The starting design is a 67-residue minibinder of three helices, modelled against an archaeal PIN domain-containing protein.

Target sequence: MIEFVLDSYAIIEFLKGNKKFEKYFDEGKSVTTKLQMAEVYFNVLRDFGELMAEYDYDSLIGFEHPLSDETIKGAMRKRLELKQKGKDISYADAIGYQLSLDLKAKFITGDNEFRDLENVIFIK

Starting design: SLRLKAYLKARQLALKLAEKYVDKYFPEITDPEEREKVRREVFVDIFVSLLEGFSPEEIIEIADELL

Backbone model:
Amino acid sequence: MIEFVLDSYAIIEFLKGNKKFEKYFDEGKSVTTKLQMAEVYFNVLRDFGELMAEYDYDSLIGFEHPLSDETIKGAMRKRLELKQKGKDISYADAIGYQLSLDLKAKFITGDNEFRDLENVIFIK
Amino acid sequence: SLRLKAYLKARQLALKLAEKYVDKYFPEITDPEEREKVRREVFVDIFVSLLEGFSPEEIIEIADELL
């Protein structure tokens, strides 16, 4: 049973060895999306180069959860709803958050825009 | 999984060893940005060496001893 959906910040902090995130990284209970994996790849590529980015990306493949059309469409409706309430969240975060709602899992994030939203575990 | 645990231990250990290596062999590099660039290069070299040179079990044992 999936318990957690991980944003890219959570993944990057975990890779750095931040123990706050350790319990949220369980291949049987935790997932992320290709969009978060793309953000992680970019961050590692920028900071450490292509070889390290390939290694880190490959270490995350077991966490990937596929994205249905319905999750993507729901994420965009949710993003619009939140924008109308004055919150400005990225496409990737909207998709990760919507996936967490669809799976009845908690969204693990360090983005302040999510701090007061339901179904979120905010860690910074 | 054992492979993921060893991967993360190798990554953490390589960061620590890269820091020690730069401190020991490049004390003259004092600019923070230049120092970080060298540390990252050393880190990647050590990390790859650990993964290629040791089994997952060995990496975990080495990391548990040195971390």

All structures and effects on binding described here are computed by a model, not measured.

The binder's first two helices face the target. On helix 1, Leu4 rests on target Phe63 and Leu8 on target Phe14 and Leu15, while Tyr7 and Arg11 make polar contacts with target Asp56. On helix 2, Phe43, Phe47, Val48 and Leu51 cover a hydrophobic patch formed by target Phe48, Met52 and Tyr55.

## Mutant 1: positions 8, 11, 40 and 44

Leu8Val + Arg11Val + Arg40Leu + Val44Phe alters both helices. Leu8 touches target Phe14 and Leu15, Arg11 forms a salt bridge with target Asp56, Arg40 lies on target Asp47 and Phe48, and Val44 grazes the hydrophobic patch. The predicted effect is strongly negative, and the binder can no longer be placed reliably. Losing the arginine contacts may contribute, but no swap is isolated.

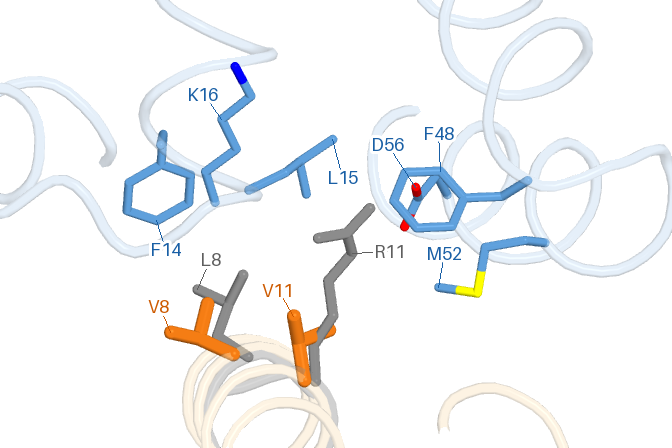
Arg11Val and Leu8Val, overlaid on the earlier pose near target Phe14, Leu15 and Asp56, with old side chains gray, new ones orange and target residues blue. Each close-up shows one of several predicted models, with close polar atoms joined by dashes; some don't hold up in repeat predictions, and the text doesn't count them.

## Mutant 2: positions 4, 11, 48 and 52

In Leu4Lys + Arg11Tyr + Val48Ser + Glu52Arg, the salt-bridging arginine changes along with Leu4, on target Phe63, and Val48, on target Tyr55, a ring that Glu52 only brushes. The modelled interaction gets much weaker. No dependable pose emerges, plausibly because two hydrophobic contacts turn polar just as the salt bridge goes.

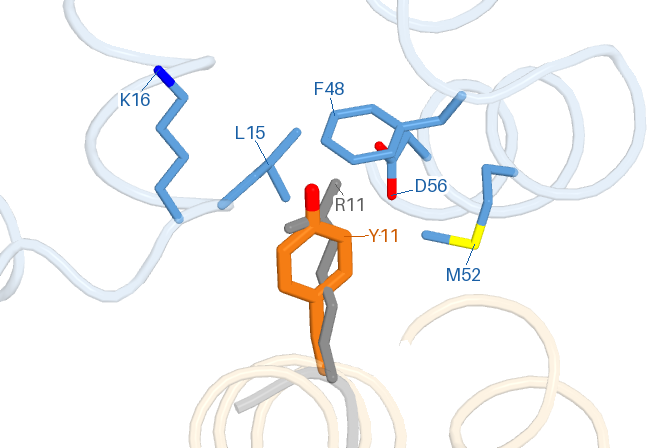
Arg11Tyr beside target Leu15, Met52 and Asp56.

## Mutant 3: positions 11 and 51

Arg11Glu + Leu51Arg reverses the charge facing target Asp56 and replaces the binder leucine that rests on target Tyr55. This mutant is predicted to bind far worse. Its placement is uncertain, but repulsion between the new glutamate and target Asp56 is a likely factor.

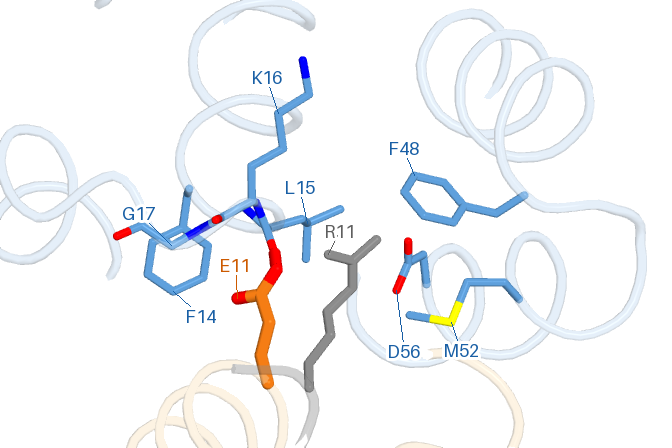
Arg11Glu with target Leu15, Lys16, Met52 and Asp56.

## Mutant 4: position 11

Arg11His changes only the arginine, which, besides its salt bridge, lies against target Leu15 and Met52 and hydrogen-bonds to that leucine's backbone. The swap is predicted to be very harmful, leaving no reliable pose. Histidine is shorter and mostly uncharged, so it probably cannot span these partners.

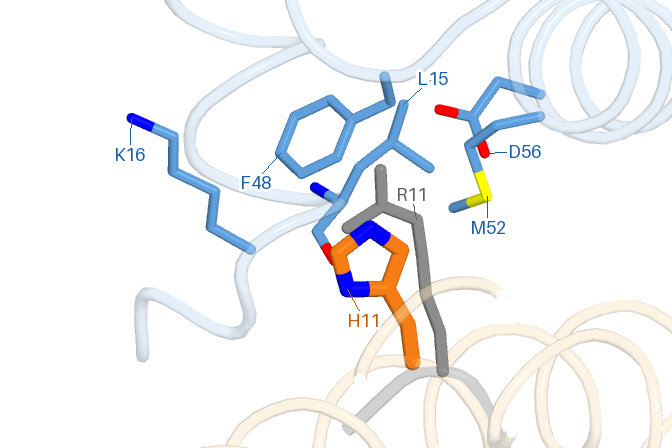
Arg11His near target Leu15, Met52 and Asp56.

## Mutant 5: positions 11 and 12

Arg11Phe + Gln12Leu puts hydrophobic side chains in place of the same arginine and its neighbour, which has no lasting target contact. Predicted binding falls sharply, and the model settles on no trustworthy pose. A phenyl ring offers target Asp56 neither a charge nor a hydrogen bond, which may be the difficulty.

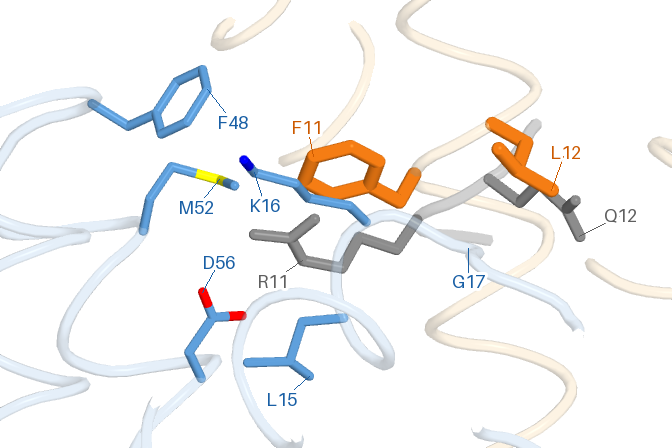
Arg11Phe and Gln12Leu facing target Leu15, Lys16, Gly17 and Asp56.

## Mutant 6: positions 8, 11, 43 and 47

Leu8Trp + Arg11Trp + Phe43Leu + Phe47Tyr replaces the two residues on target Leu15, including the salt-bridging arginine, and two phenylalanines on target Met52. The set is predicted to be harmless but no gain, so the starting design remains the reference, the best so far.

Trp11 spreads over target Leu15, Lys16, Phe48 and Met52, and both it and Tyr47 hydrogen-bond to target Asp56, while binder Tyr7 loses its hydrogen bonds. Trp8 keeps target Phe14, and Leu43 keeps its predecessor's partners. Arginine is thus replaceable in this setting, perhaps because broad packing and new donors compensate.

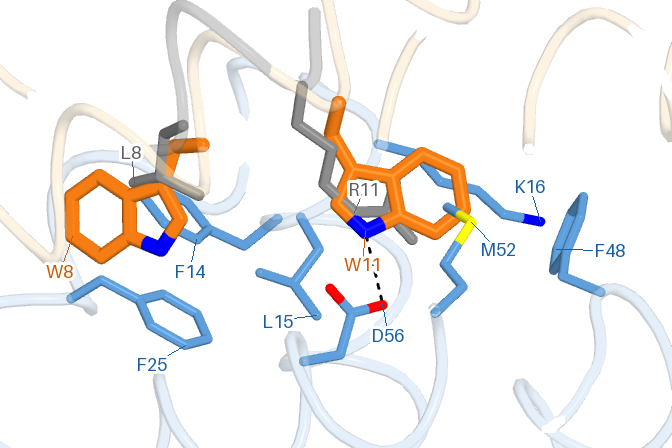
Arg11Trp and Leu8Trp among target Phe14, Leu15, Phe48, Met52 and Asp56.

## Mutant 7: position 8

Leu8Ile reshapes the side chain lying on target Phe14 and Leu15. The predicted effect is positive, and this mutant becomes the reference. Ile8 touches the same residues, while binder Arg11 and Arg40 lose their hydrogen bonds to the target backbone. Isoleucine may fit more snugly, but the contacts do not explain the gain.

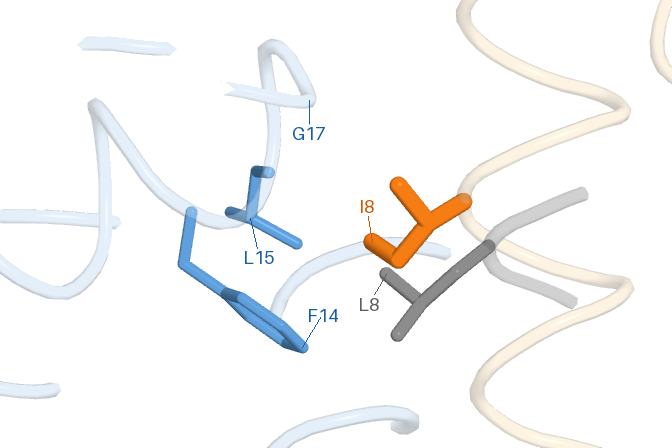
Leu8Ile against target Phe14, Leu15 and Gly17.

## Mutant 8: positions 3 and 4

Arg3Ala + Leu4Phe trims an arginine with no stable target contact and enlarges a leucine that now touches target Phe14 and Phe63. The modelled interaction gets weaker. Phe4 also reaches target Glu27 and Ser59, and several hydrogen bonds return elsewhere, though Ile8 slips off target Leu15. These contacts give no clear reason, and either swap could be responsible.

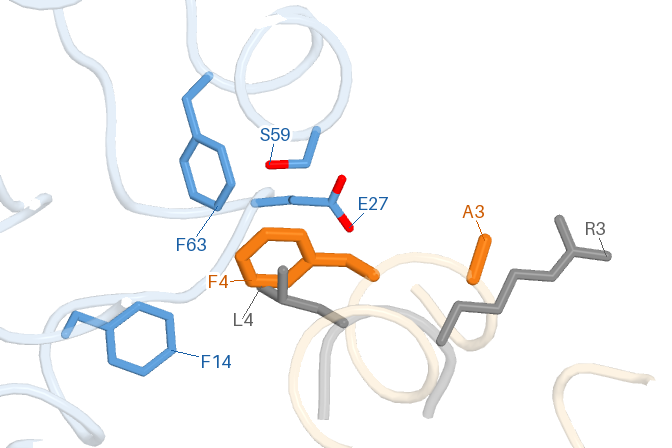
Leu4Phe and Arg3Ala, with target Phe14, Glu27, Ser59 and Phe63.

## Mutant 9: positions 8, 15, 47 and 51

The swaps are Ile8Val + Leu15Phe + Phe47Arg + Leu51Val. Ile8 sits on target Phe14 and Leu15, the binder's own Leu15 grazes target Phe48, and binder Phe47 and Leu51 share target Tyr55, with Phe47 also on target Met52. The mutant is predicted to bind much worse.

Arg47 gains a salt bridge to target Asp56, but Tyr7 loses its hydrogen bonds, Val8 holds only target Phe14, and Phe15 finds no steady partner. Smaller side chains and a charge on the hydrophobic patch may cost more than the bridge returns.

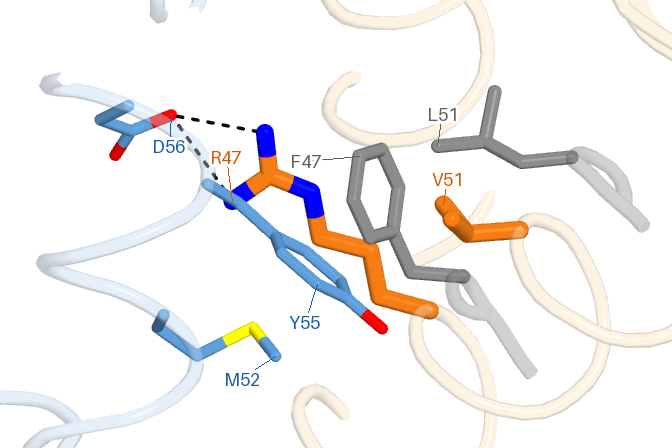
Phe47Arg and Leu51Val beside target Met52, Tyr55 and Asp56.

## Mutant 10: along helix 2

Arg40Leu + Val44Ala + Phe47Tyr + Leu51Phe changes residues that together cover target Phe48, Leu51, Met52 and Tyr55. The predicted effect is large and negative, with no pose firm enough to interpret. Tyr47 is tolerated in mutant 6, which hints at the other swaps or their combination.

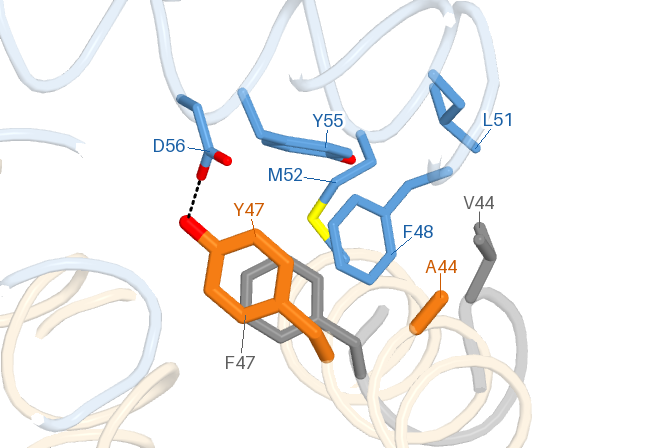
Phe47Tyr and Val44Ala near target Phe48, Leu51, Met52 and Tyr55.

## Mutant 11: positions 4, 7, 47 and 51

Leu4Phe + Tyr7Pro + Phe47Tyr + Leu51Phe replaces the tyrosine that hydrogen-bonds to target Asp56 and the adjacent backbone, plus residues on target Phe14, Phe63, Met52 and Tyr55. Predicted binding is about unchanged, and the reference stays.

Pro7 touches target Leu15 and Ser59, Phe4 adds target Phe25 and Glu27, and Phe51 stays on target Tyr55. As in mutant 6, Tyr47 hydrogen-bonds to target Asp56, possibly standing in for Tyr7.

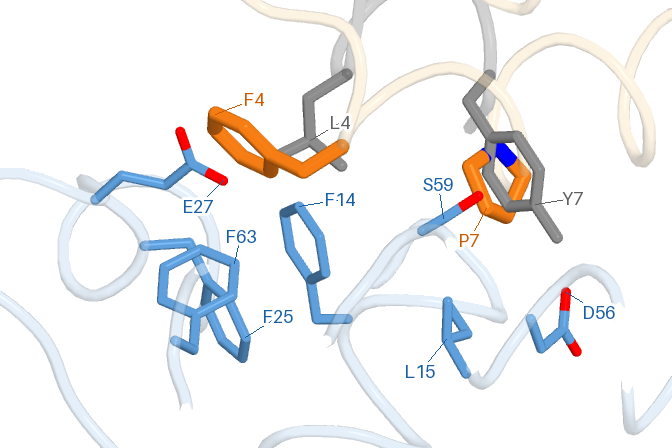
Tyr7Pro and Leu4Phe with target Phe14, Leu15, Phe25, Asp56, Ser59 and Phe63.

## Mutant 12: positions 53 and 55

Gly53Thr + Ser55Thr falls at the end of helix 2 and in the following loop, where neither residue engages the target. The predicted effect is neutral, and the swaps are not kept. Neither threonine gains a contact, which probably explains the indifference.

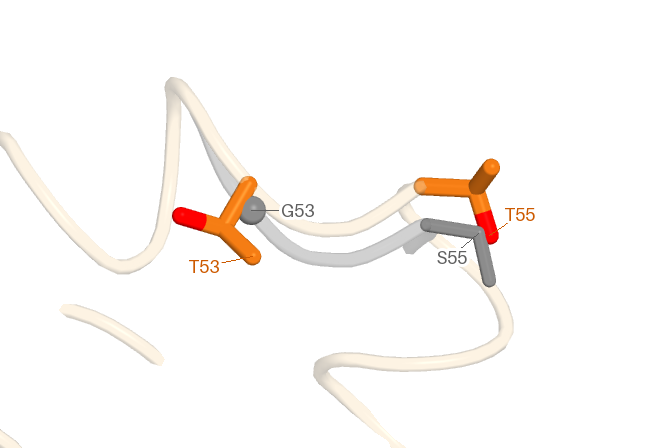
Gly53Thr and Ser55Thr, with no target residue near enough to draw.

## Mutant 13: positions 4 and 12

Leu4Phe + Gln12Trp enlarges the leucine on target Phe14 and Phe63 and a glutamine that skims target Lys16 and Gly17. The modelled interaction gets stronger, and both swaps join Ile8 in the reference.

Trp12 lies against target Phe14, Gly17 and Lys19 and hydrogen-bonds to that phenylalanine's backbone, while Phe4 adds target Phe25 and Ser59. Earlier mutants carrying Phe4 bring no gain, so tryptophan, with its broad ring and NH donor, is the likelier cause, though it is not tested alone.

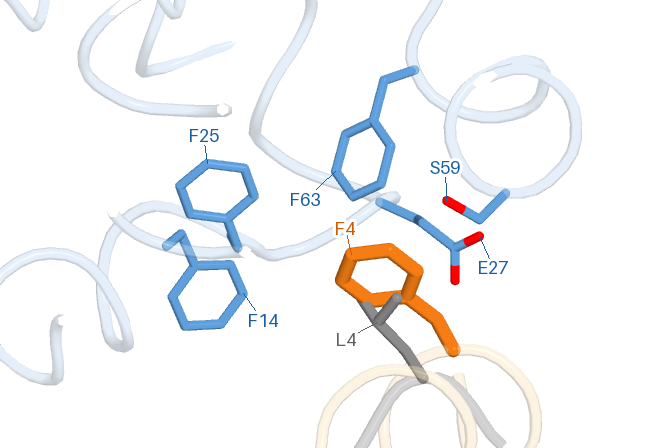
Leu4Phe among target Phe14, Phe25, Glu27, Ser59 and Phe63.

## Mutant 14: positions 4, 12, 44 and 51

Phe4Tyr + Trp12Tyr + Val44Ile + Leu51Tyr changes both new rings on target Phe14, the valine on target Met52 and the leucine on target Tyr55. Together the swaps are predicted to be harmful.

Tyr4 touches only target Glu27 and Phe63, and Tyr12 keeps the backbone bond but loses target Lys19. Ile44 and Tyr51 retain their predecessors' contacts, so thinner packing along helix 1 seems the more likely cause.

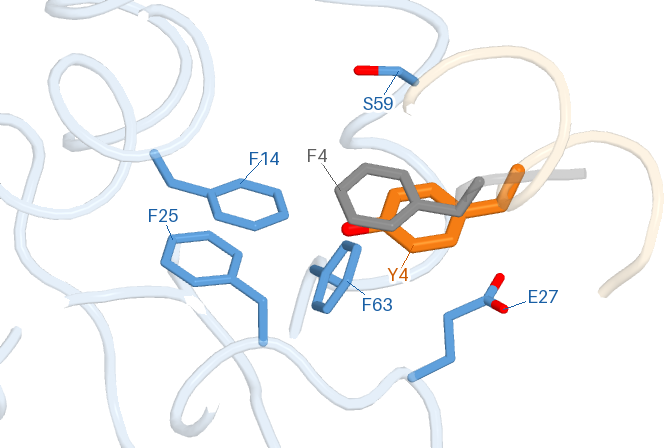
Phe4Tyr near target Phe14, Phe25, Glu27 and Phe63.

## Mutant 15: positions 10, 50, 54 and 65

Ala10Gly + Leu50Met + Phe54Met + Glu65Ala involves only residues without persistent target contacts. The combination is predicted to be helpful and becomes the reference.

The new residues also stay off the target. Binder Tyr7, Val44 and Val48 gain packing on target Asp56, Phe48 and Leu51 respectively, while other contacts drop away, including Phe47 on target Tyr55. The helices may settle differently, but the contacts leave the gain unexplained.

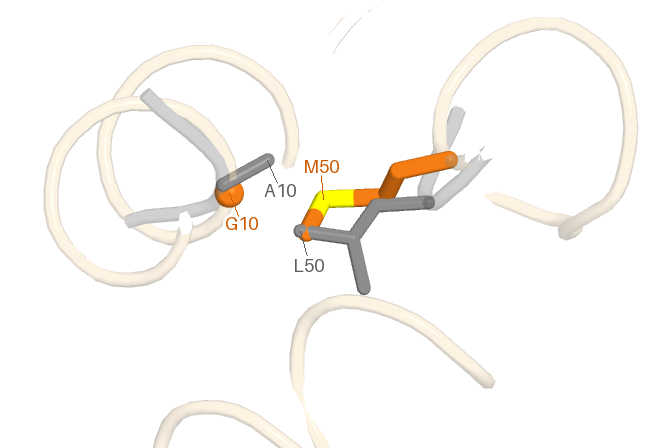
Ala10Gly and Leu50Met, with no target residue within drawing range.

## Mutant 16: positions 1, 50, 52 and 53

Of the residues changed in Ser1Met + Met50Phe + Glu52Ser + Gly53Val, only Ser1 holds the target, hydrogen-bonding to its Glu27 through both backbone and side chain. The predicted effect is negative. None of the replacements makes a steady contact, so losing the terminal bonds is a plausible cause, although the other swaps could act through the fold.

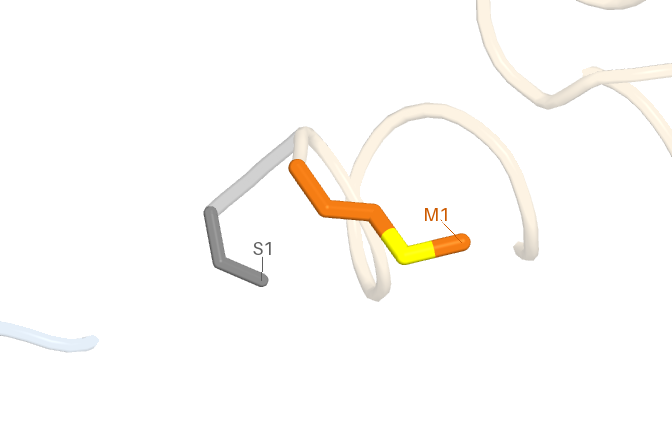
Ser1Met, with the old binder overlaid on the new pose and no target residue close enough to show.

## Mutant 17: position 4

Phe4Asn puts a small amide in place of the ring lying on target Phe14, Glu27, Ser59 and Phe63. The mutant is predicted to bind worse. Asn4 hydrogen-bonds to target Glu27 but gives up the packing, and Ser1 loses its side-chain bond to that glutamate. The new polar contact apparently cannot make up for the uncovered hydrophobic surface.

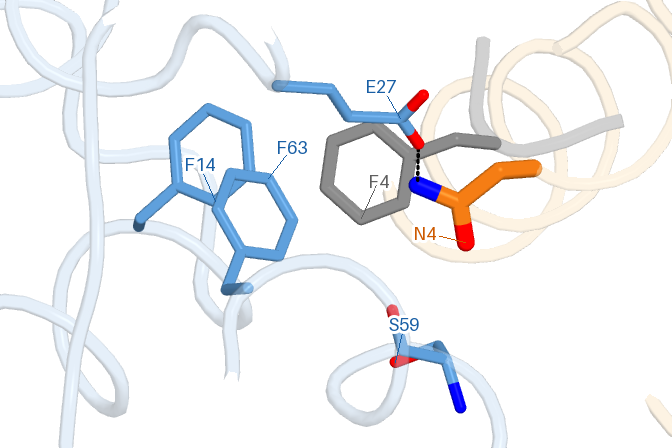
Phe4Asn beside target Phe14, Glu27, Ser59 and Phe63.

## The resulting design and what the target favors

The best design is mutant 15, which carries Leu4Phe + Leu8Ile + Ala10Gly + Gln12Trp + Leu50Met + Phe54Met + Glu65Ala. It is predicted to bind far better than the start, and its interface is modelled with confidence.

Final design: SLRFKAYIKGRWLALKLAEKYVDKYFPEITDPEEREKVRREVFVDIFVSMLEGMSPEEIIEIADALL

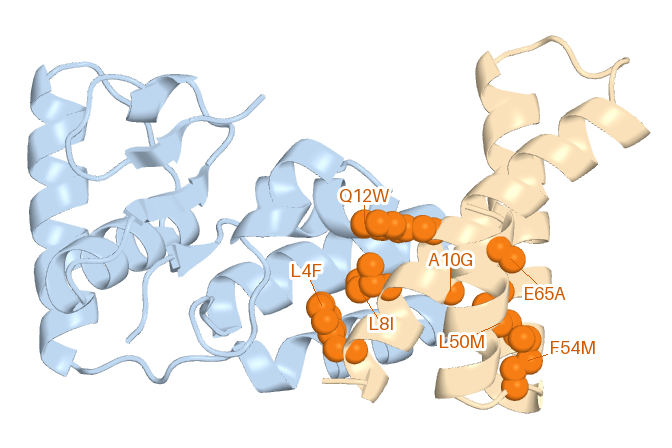
The whole final complex, with the target pale blue, the binder pale orange and side chains that differ from the start as orange spheres.

On helix 1, the predictions favor hydrophobic cover around target Phe14 and Phe63: phenylalanine at binder position 4 together with tryptophan at 12, and isoleucine at 8. They also favor hydrogen-bond donors for target Asp56, supplied by Arg11 and Tyr7. Replacing either is tolerated only in combinations where Tyr47 bonds to that aspartate. Ser1, paired with target Glu27, appears worth keeping.

On helix 2, they favor hydrophobic side chains at binder positions 43, 44, 47, 48 and 51 over target Phe48, Leu51, Met52 and Tyr55, with Arg40 forming a salt bridge to target Asp47. This evidence comes entirely from combined swaps, as does the sign that positions off the interface can matter.

The predictions argue against an acidic, short or purely hydrophobic residue at binder position 11, a small polar one at 4 and, less certainly, new charges on the hydrophobic face of helix 2.